Nanobody variants against a putative copper-exporting ATPase

The surface this nanobody covers is a patch of loops and adjoining helices, containing a methionine, two cysteines and a histidine. It belongs to putative copper-exporting P-type ATPase A from Methanosarcinaceae, and the sequence may be just one domain of that protein. All structures here are models, and every effect on binding comes from calculation rather than experiment.

Target sequence: MTQEIININGMMCGHCQATVEKAIKAVKGVKNVKVDLEKKQAAVEYDDAATDMSKIKKAVTDAGYEVVV

Starting nanobody: QVQLQESGGGLVQAGGSLRLSCAASGRTSSINVMGWFRQAPGKEREFVATVAVSDGDTVYADFVKGRFTLSRDNAKNMVYLQMNSLKPEDTAVYYCGALVYNPSGRPPRNTFYWGQGTQVTVSS

In silico complex, binder last:
């Protein structure tokens, strides 16, 4: 089980948080996600045999939010 | 474009109440989320309360603790913030914000539109 932090711009409210959490959680292989609005981060726990950070980051950008490198 | 106009700010004693109003105009059919944000001196703008236009789902920041109530009038594109039990730490400029989703961007993008803000000052 792998844990990673994604820096995300554009999350300003609780609805933004909920949208990003839902988008990341919908990726097959993601076990847990927690968005922190103050830190502008998503903490993601996932099975690296089932998915990778590229797919998780794409889910964020498809939801309308910017992933910061 | 979306334009937002706030009103209802002012000076109030601690323990008092204020009601803020925000009117949206322009391309209001594209608004997905509306609500209130605030910025105190020396701090970043922070979320207070927002409502999803589609289903009325309302989210409050943890610091609200039941003291504020967000309501909205769909027919008039209005949102209101009833603020009760005000504390000096609630002193800030309060902004109405509207979130518009643009699916045609590459990648698609959420954009916030902001009002000019209304000052709320809570004296001890």
């Amino acid at each position: 089980m792998t844990q990673e932090i994604i820096n995300i711009n554009g999350m300003m409210c609780g609805h933004c948080q909920a949208t990003v959490e839902k988008a990341i959680k919908a990726v097959k292989g993601v076990k847990n996600v927690k968005v922190d609005l103050e830190k502008k981060q998503a903490a993601v726990e996932y099975d690296d045999a089932a998915t990778d950070m590229s797919k998780i980051k794409k889910a964020v950008t498809d939801a309308g939010y910017e992933v910061v490198v | 474009q979306v334009q937002l106009q706030e009103s209802g700010g002012g000076l109030v004693q601690a323990g008092g109440s204020l009601r803020l109003s925000c009117a949206a105009s322009g391309r209001t059919s594209s608004i997905n989320v509306m609500g209130w944000f605030r910025q105190a001196p020396g701090k970043e703008r922070e979320f207070v309360a927002t409502v999803a236009v589609s289903d009325g789902d309302t989210v409050y920041a943890d610091f609200v603790k039941g003291r504020f109530t967000l309501s909205r009038d769909n027919a008039k594109n209005m949102v209101y913030l009833q603020m009760n039990s005000l504390k000096p730490e609630d002193t800030a400029v309060y902004y109405c914000g509207a979130l518009v989703y643009n699916p045609s961007g590459r990648p698609p993008r959420n954009t916030f539109y902001w009002g000019q803000g209304t000052q709320v000052t809570v004296s001890s």

Numbering runs sequentially along each chain, not by an antibody scheme. At the start, the nanobody's V33, in its first binding loop (CDR1), and T50, D57 and V59, in CDR2, meet target H15. Its framework residues F37, F47 and W114 cover target M12, C13 and G14. In CDR3, F112 rests on target M12 and C16, while P108 and N110 reach the target stretch from D62 to Y65.

All changes are in the nanobody. Each variant is made from and compared with the baseline, the best design up to that point.

1. Q: What does V33H+V51T, in CDR1 and CDR2, do to the starting design? A: It is predicted to be deleterious. V33 packs against target H15 and V51 grazes it, but the variant cannot be placed on the target with confidence, so its contacts are unknown. Both replacements are more polar, and histidine may be too large for the space beside H15. The starting design remains the baseline.

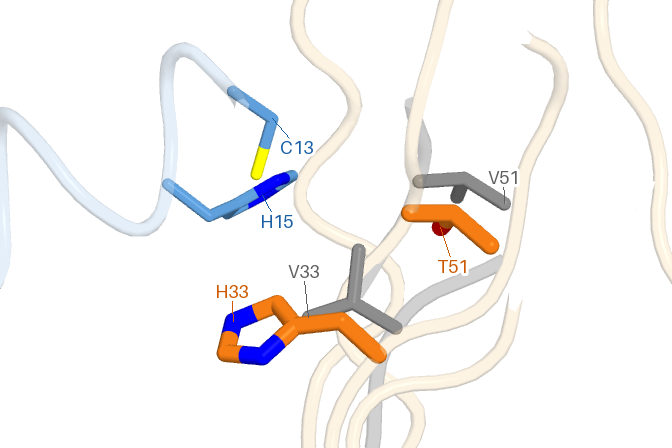
V33H+V51T near target C13 and H15, with old side chains in gray, new ones in orange and target residues in blue. In every panel, a dashed line is a polar contact in that particular model; the text counts only contacts that most of the models share.

2. Q: How does T58I+V59K, at neighboring CDR2 positions, fare? A: The pair is predicted to be beneficial and becomes the baseline. I58 only brushes target H15, as threonine does, and K59 keeps valine's packing on target G14 and H15. The nanobody's A52 now also packs on H15. Lysine's long hydrocarbon stem can stand in for a nonpolar side chain, but such similar contacts do not reveal which change helps.

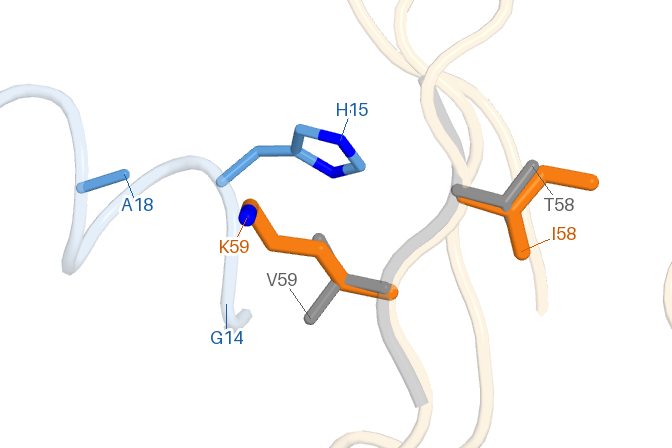
V59K and T58I beside target G14, H15 and A18.

3. Q: What follows from N32D+G105L+F112W, in CDR1 and CDR3? A: The combination is predicted to be beneficial, and all three changes carry forward. Positions 32 and 105 have no lasting target contact before or after. W112 keeps phenylalanine's packing on target M12 and C16, adds C13 and hydrogen-bonds to the backbone of target G10. Nanobody P108 and N110 lose their packing on target D62 and Y65, respectively. Tryptophan's broader ring and NH donor offer the likeliest explanation, though this change is not tested alone.

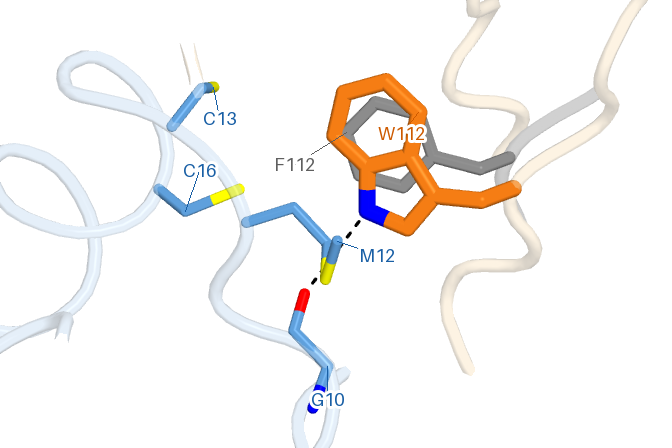
F112W with target G10, M12, C13 and C16.

4. Q: What happens with V51F+I58E+W112Y, in CDR2 and CDR3? A: This variant is predicted to be deleterious and is dropped. Positions 51 and 58 still only skim target H15. Y112 retains the hydrogen bond to target G10 and the packing on M12, but leaves both cysteines. Nanobody A52 trades packing on H15 for a backbone hydrogen bond, and Y101 gains contacts with target D62 and A63. These gains apparently fail to offset the narrower coverage at 112.

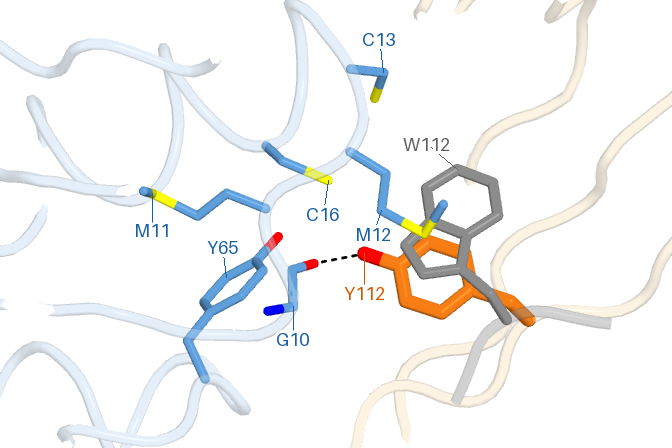
W112Y among target G10, M11, M12, C13, C16 and Y65.

5. Q: What is the effect of T50S+N110F, in CDR2 and CDR3? A: The effect is predicted to be beneficial, giving a new baseline. S50 keeps the hydrogen bond to target H15 but gives up threonine's packing on C13. F110 loses asparagine's side-chain hydrogen bonds to the backbone of target A63 and G64, keeps the backbone-to-backbone bond with G64, and packs on Y65 as well as G64. Nanobody F47 also reaches target L37, and W112 settles against target G10. A ring may suit the exposed glycine and neighboring tyrosine better than an amide does.

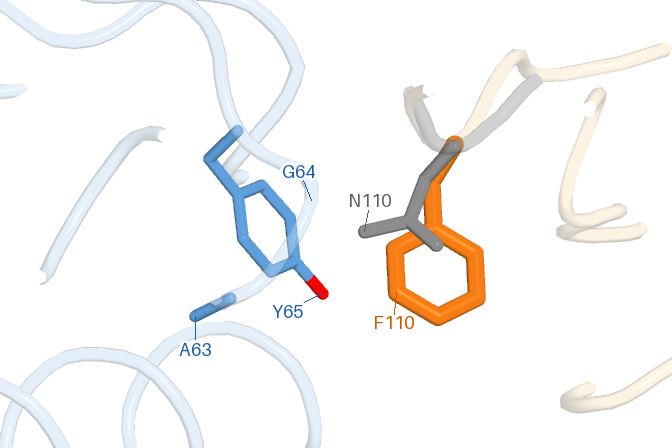
N110F beside target A63, G64 and Y65.

6. Q: How does S50L+V51I+R109L, spanning CDR2 and CDR3, compare? A: It is predicted to be strongly deleterious and is discarded. In the baseline, S50 hydrogen-bonds to target H15, V51 lies at its fringe and R109 packs on target G64. No reliable binding arrangement emerges for the variant. Leucine at 50 has no hydroxyl and adds bulk, a plausible cause that cannot be separated from the other changes.

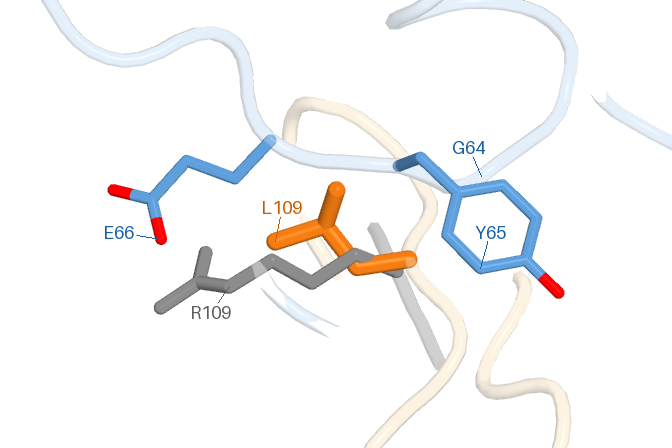
R109L near target G64, Y65 and E66.

7. Q: What comes of V100S+F110V+W112F, all in CDR3? A: Together they are predicted to be deleterious, so the baseline stands. Position 100 stays clear of the target, and V110 preserves the contacts with target G64 and Y65. F112 holds target M12 and C16 but loses C13 and G10, including the hydrogen bond, which its ring cannot donate. Nanobody R109 leaves target G64, while Y101 and P108 gain contacts around target D62. The result fits a preference for tryptophan at 112.

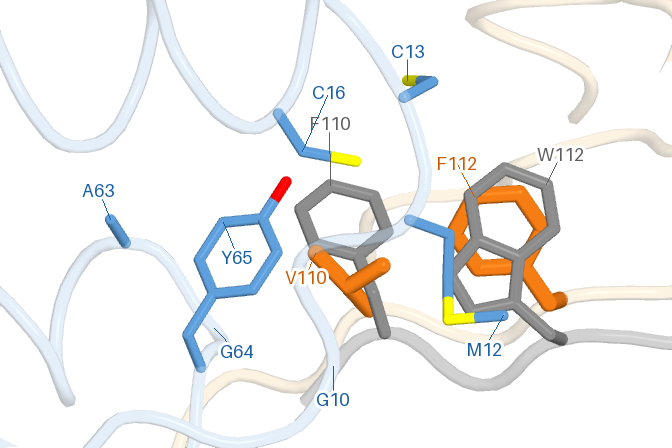
W112F and F110V with target G10, M12, C13, C16 and A63 to Y65.

8. Q: What does K59T+W112Y, in CDR2 and CDR3, do? A: The pair is predicted to be strongly deleterious and is not kept. The shorter T59 touches target G14 but no longer H15, and nanobody D57 loses the side-chain hydrogen bond it makes to H15 in the baseline. Y112 retains only target M12, without G10 or the cysteines. Weakening two parts of the interface at once may explain the large effect.

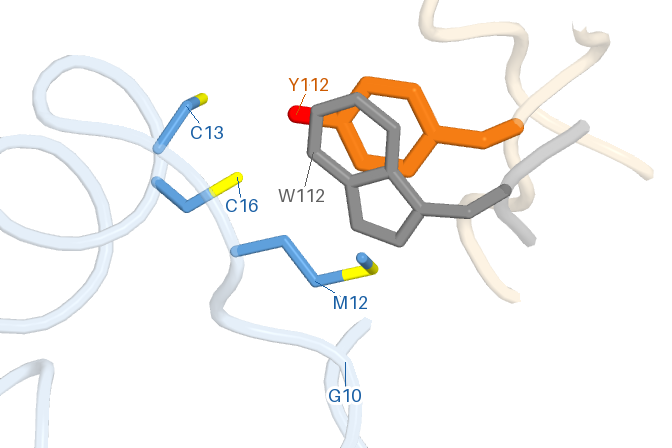
W112Y against target G10, M12, C13 and C16.

9. Q: Where does A52L+I58S+F110Y, in CDR2 and CDR3, leave the design? A: The set is predicted to be neutral, and the baseline is unchanged. L52 packs on target H15 as alanine does, and S58 stays peripheral. Y110 reproduces phenylalanine's backbone bond to target G64 and its packing on G64 and Y65. These positions seem to have some latitude, with tyrosine's hydroxyl finding no new partner.

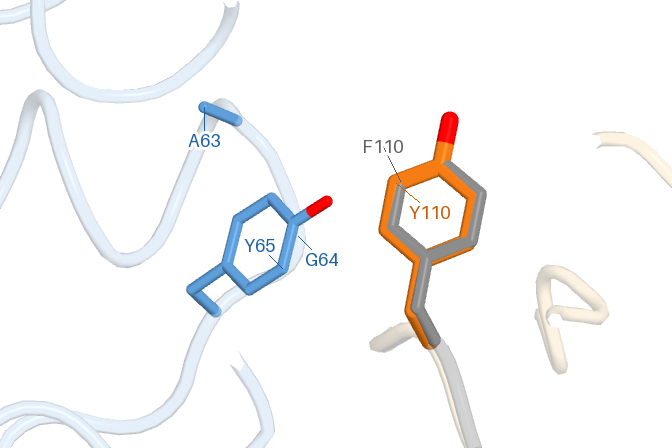
F110Y next to target A63, G64 and Y65.

10. Q: What results from A52L+Y101V+P108G, in the same two loops? A: The result is predicted to be strongly deleterious, and the variant is set aside. L52 still packs on target H15, but positions 101 and 108 lose their glancing contacts with target G64, and 108 also with T61. Nanobody F110 and W112 lose their hydrogen bonds to target G64 and G10, and V33 leaves H15; a new bond from nanobody R106 to target D62 does not compensate. Since A52L is tolerated in variant 9, the likelier cause is a CDR3 loosened by losing its tyrosine and rigid proline.

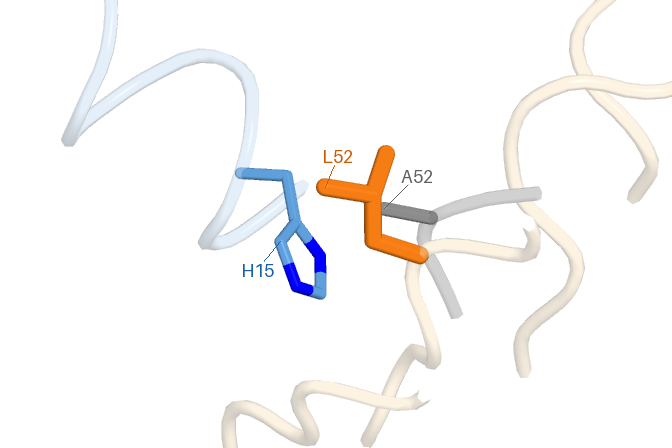
A52L beside target H15.

11. Q: How does S50T+W112S, in CDR2 and CDR3, perform? A: It is predicted to be strongly deleterious and goes no further. T50 keeps the hydrogen bond to target H15 and regains C13, whereas S112 touches only target M12. Nanobody F47 loses target L37, and D57 loses its side-chain bond to H15. Serine is probably far too small to cover the sulfur-rich surface beneath tryptophan.

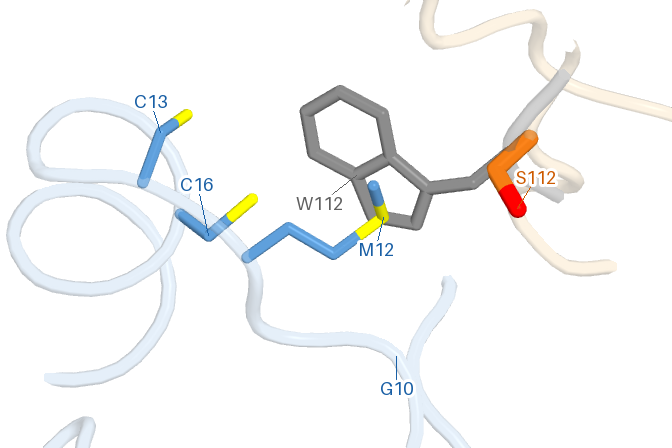
W112S with target G10, M12, C13 and C16.

12. Q: What about P107T+R109G, within CDR3? A: This pair is predicted to be strongly deleterious, leaving the baseline in place. P107 packs on target T61, but threonine makes no stable contact. R109 packs on target G64, which glycine hardly reaches. Both changes also free the backbone, so the cost may combine lost packing with a floppier loop.

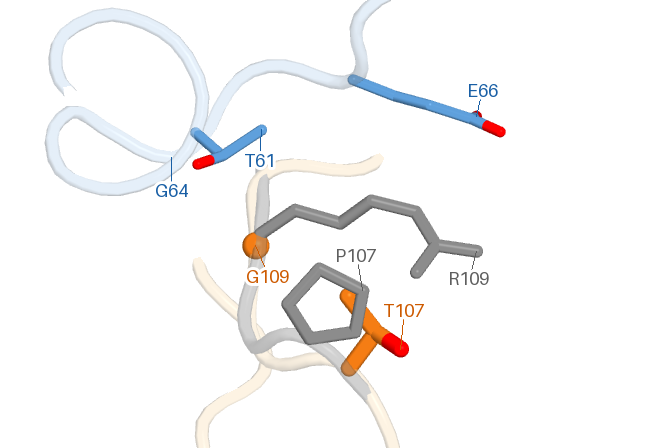
R109G and P107T near target T61, G64 and E66.

13. Q: What does V33I+Y101L, in CDR1 and CDR3, bring? A: The changes are predicted to be deleterious and are not retained. I33 keeps target H15 and adds C13, while L101 loses tyrosine's light touch on target G64. The contacts do not readily explain the decline, although tyrosine may help support CDR3.

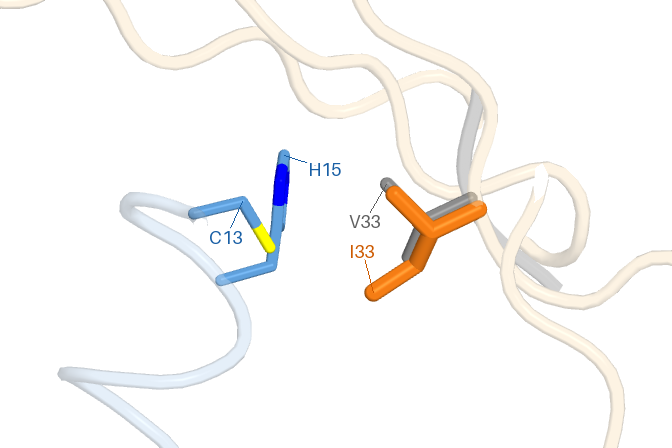
V33I beside target C13 and H15.

14. Q: How does D57G+F110I, in CDR2 and CDR3, turn out? A: The variant is predicted to be deleterious, and the baseline holds. G57 keeps the backbone hydrogen bond to target H15 but has no side chain to make the other. I110 maintains the contacts with target G64 and Y65 and adds G10. Nanobody R109 leaves G64, while S50 gains target C13 and Y101 gains target D62 and A63. The missing bond to H15 may outweigh these additions.

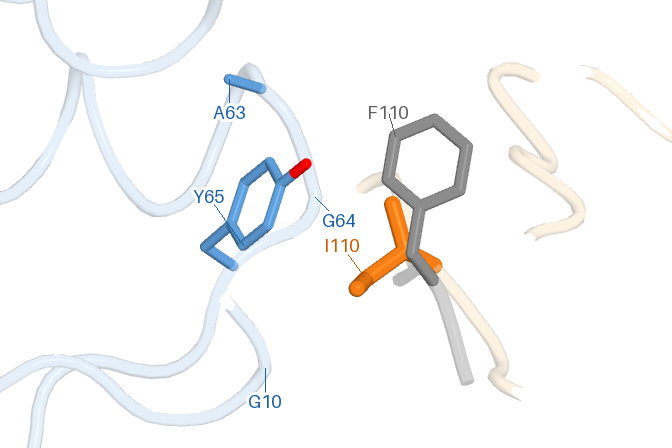
F110I with target G10, A63, G64 and Y65.

15. Q: What is the outcome of D57I+Y101K+W112D, across CDR2 and CDR3? A: It is predicted to be strongly deleterious, so none is adopted. The model finds no dependable placement for this variant. Isoleucine cannot make D57's side-chain bond to target H15, lysine replaces a ring at the edge of target G64, and aspartate puts a small charged group where tryptophan covers target M12 and the cysteines. Any of these could contribute.

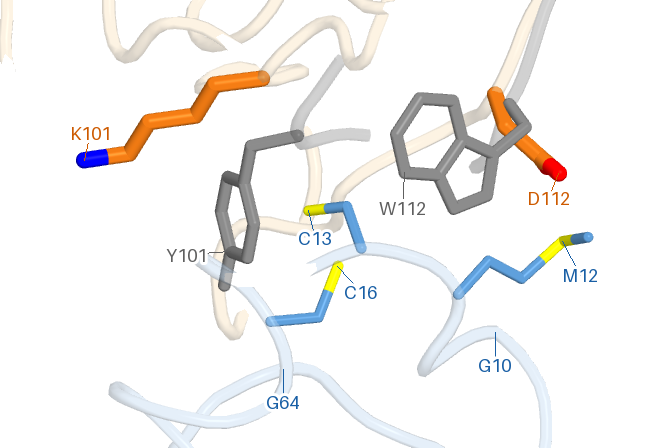
W112D and Y101K, laid onto the baseline's pose, with target G10, M12, C13, C16 and G64.

16. Q: What happens with V33T+L99P, in CDR1 and CDR3? A: The two are predicted to be strongly deleterious and are left behind. In the baseline, V33 packs on target H15, and L99 lightly touches target C16 and Y65. How the variant would sit is uncertain. Threonine makes a nonpolar contact more polar, and proline may distort the base of CDR3.

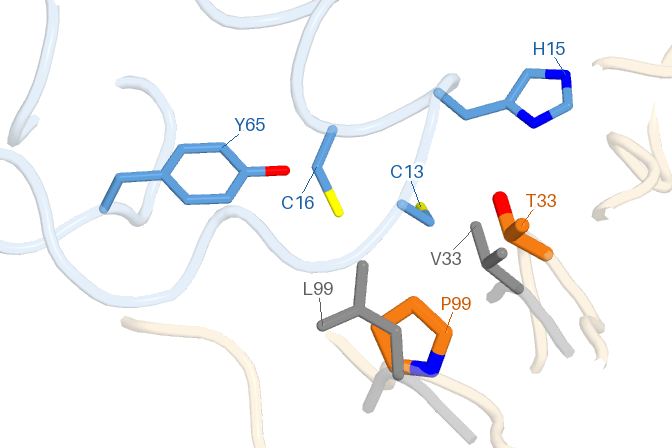
V33T and L99P near target C13, H15, C16 and Y65.

17. Q: How does S50V+P107Y, in CDR2 and CDR3, affect the design? A: Its effect is predicted to be strongly deleterious, and the baseline stays. V50 packs on target C13 and H15 but cannot form serine's hydrogen bond, and nanobody D57's side-chain bond to H15 disappears too. Y107 loses proline's contact with target T61. Extra packing seems a poor exchange for H15's polar partners, though the proline's loss may matter as well.

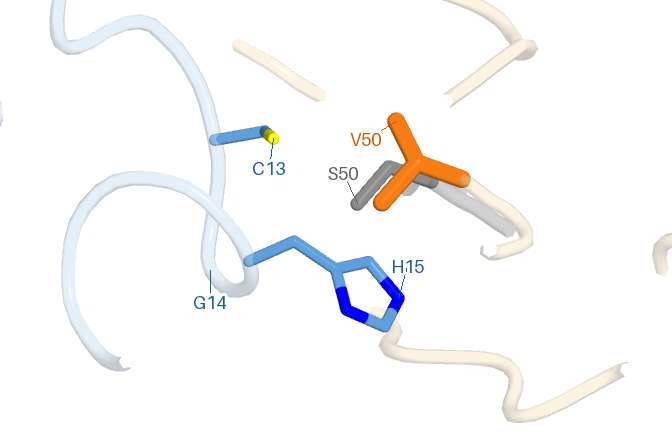
S50V beside target C13, G14 and H15.

18. Q: What does S50T+D57S, within CDR2, do? A: The pair is predicted to be neutral and does not replace the baseline. T50 hydrogen-bonds to target H15 and packs on C13, while nanobody F47 loses target L37. S57 makes both of aspartate's bonds to H15, suggesting that hydrogen bonding matters more here than charge. Tolerance of T50 also points to W112S as the main liability in variant 11.

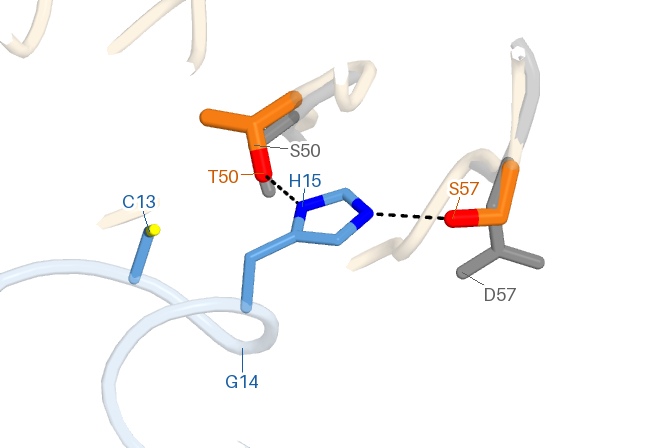
S50T and D57S with target C13, G14 and H15.

The best design overall is variant 5, carrying N32D+T50S+T58I+V59K+G105L+N110F+F112W. It is predicted to bind far better than the start, and its interface is modelled with confidence.

Final nanobody: QVQLQESGGGLVQAGGSLRLSCAASGRTSSIDVMGWFRQAPGKEREFVASVAVSDGDIKYADFVKGRFTLSRDNAKNMVYLQMNSLKPEDTAVYYCGALVYNPSLRPPRFTWYWGQGTQVTVSS

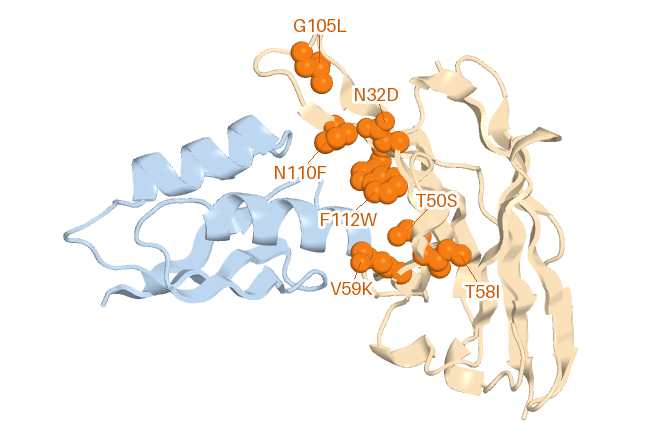
The final complex, with the target in pale blue, the nanobody in pale orange and side chains that differ from the start as orange spheres.

Because changes always come in groups, preferences at single positions are inferences. The predictions favor tryptophan at nanobody position 112, covering target M12, C13 and C16 and bonding to the G10 backbone, with framework F37, F47 and W114 packed alongside. Around target H15, they favor small hydrogen-bonding side chains, serine or threonine at 50 and aspartate or serine at 57, with V33 and K59 supplying packing. Against target G64 and Y65, they favor phenylalanine or tyrosine at 110 with its backbone bond intact, supported by P107 on target T61 and R109 on G64. Positions 52 and 58 appear more forgiving. Nanobody E46 lies near the like-charged target E38, a possible repulsion that no variant tests.

The predictions argue against smaller side chains at 112, against residues at 50 or 57 whose side chains cannot hydrogen-bond, and against disturbing L99, Y101 or the prolines that probably shape CDR3.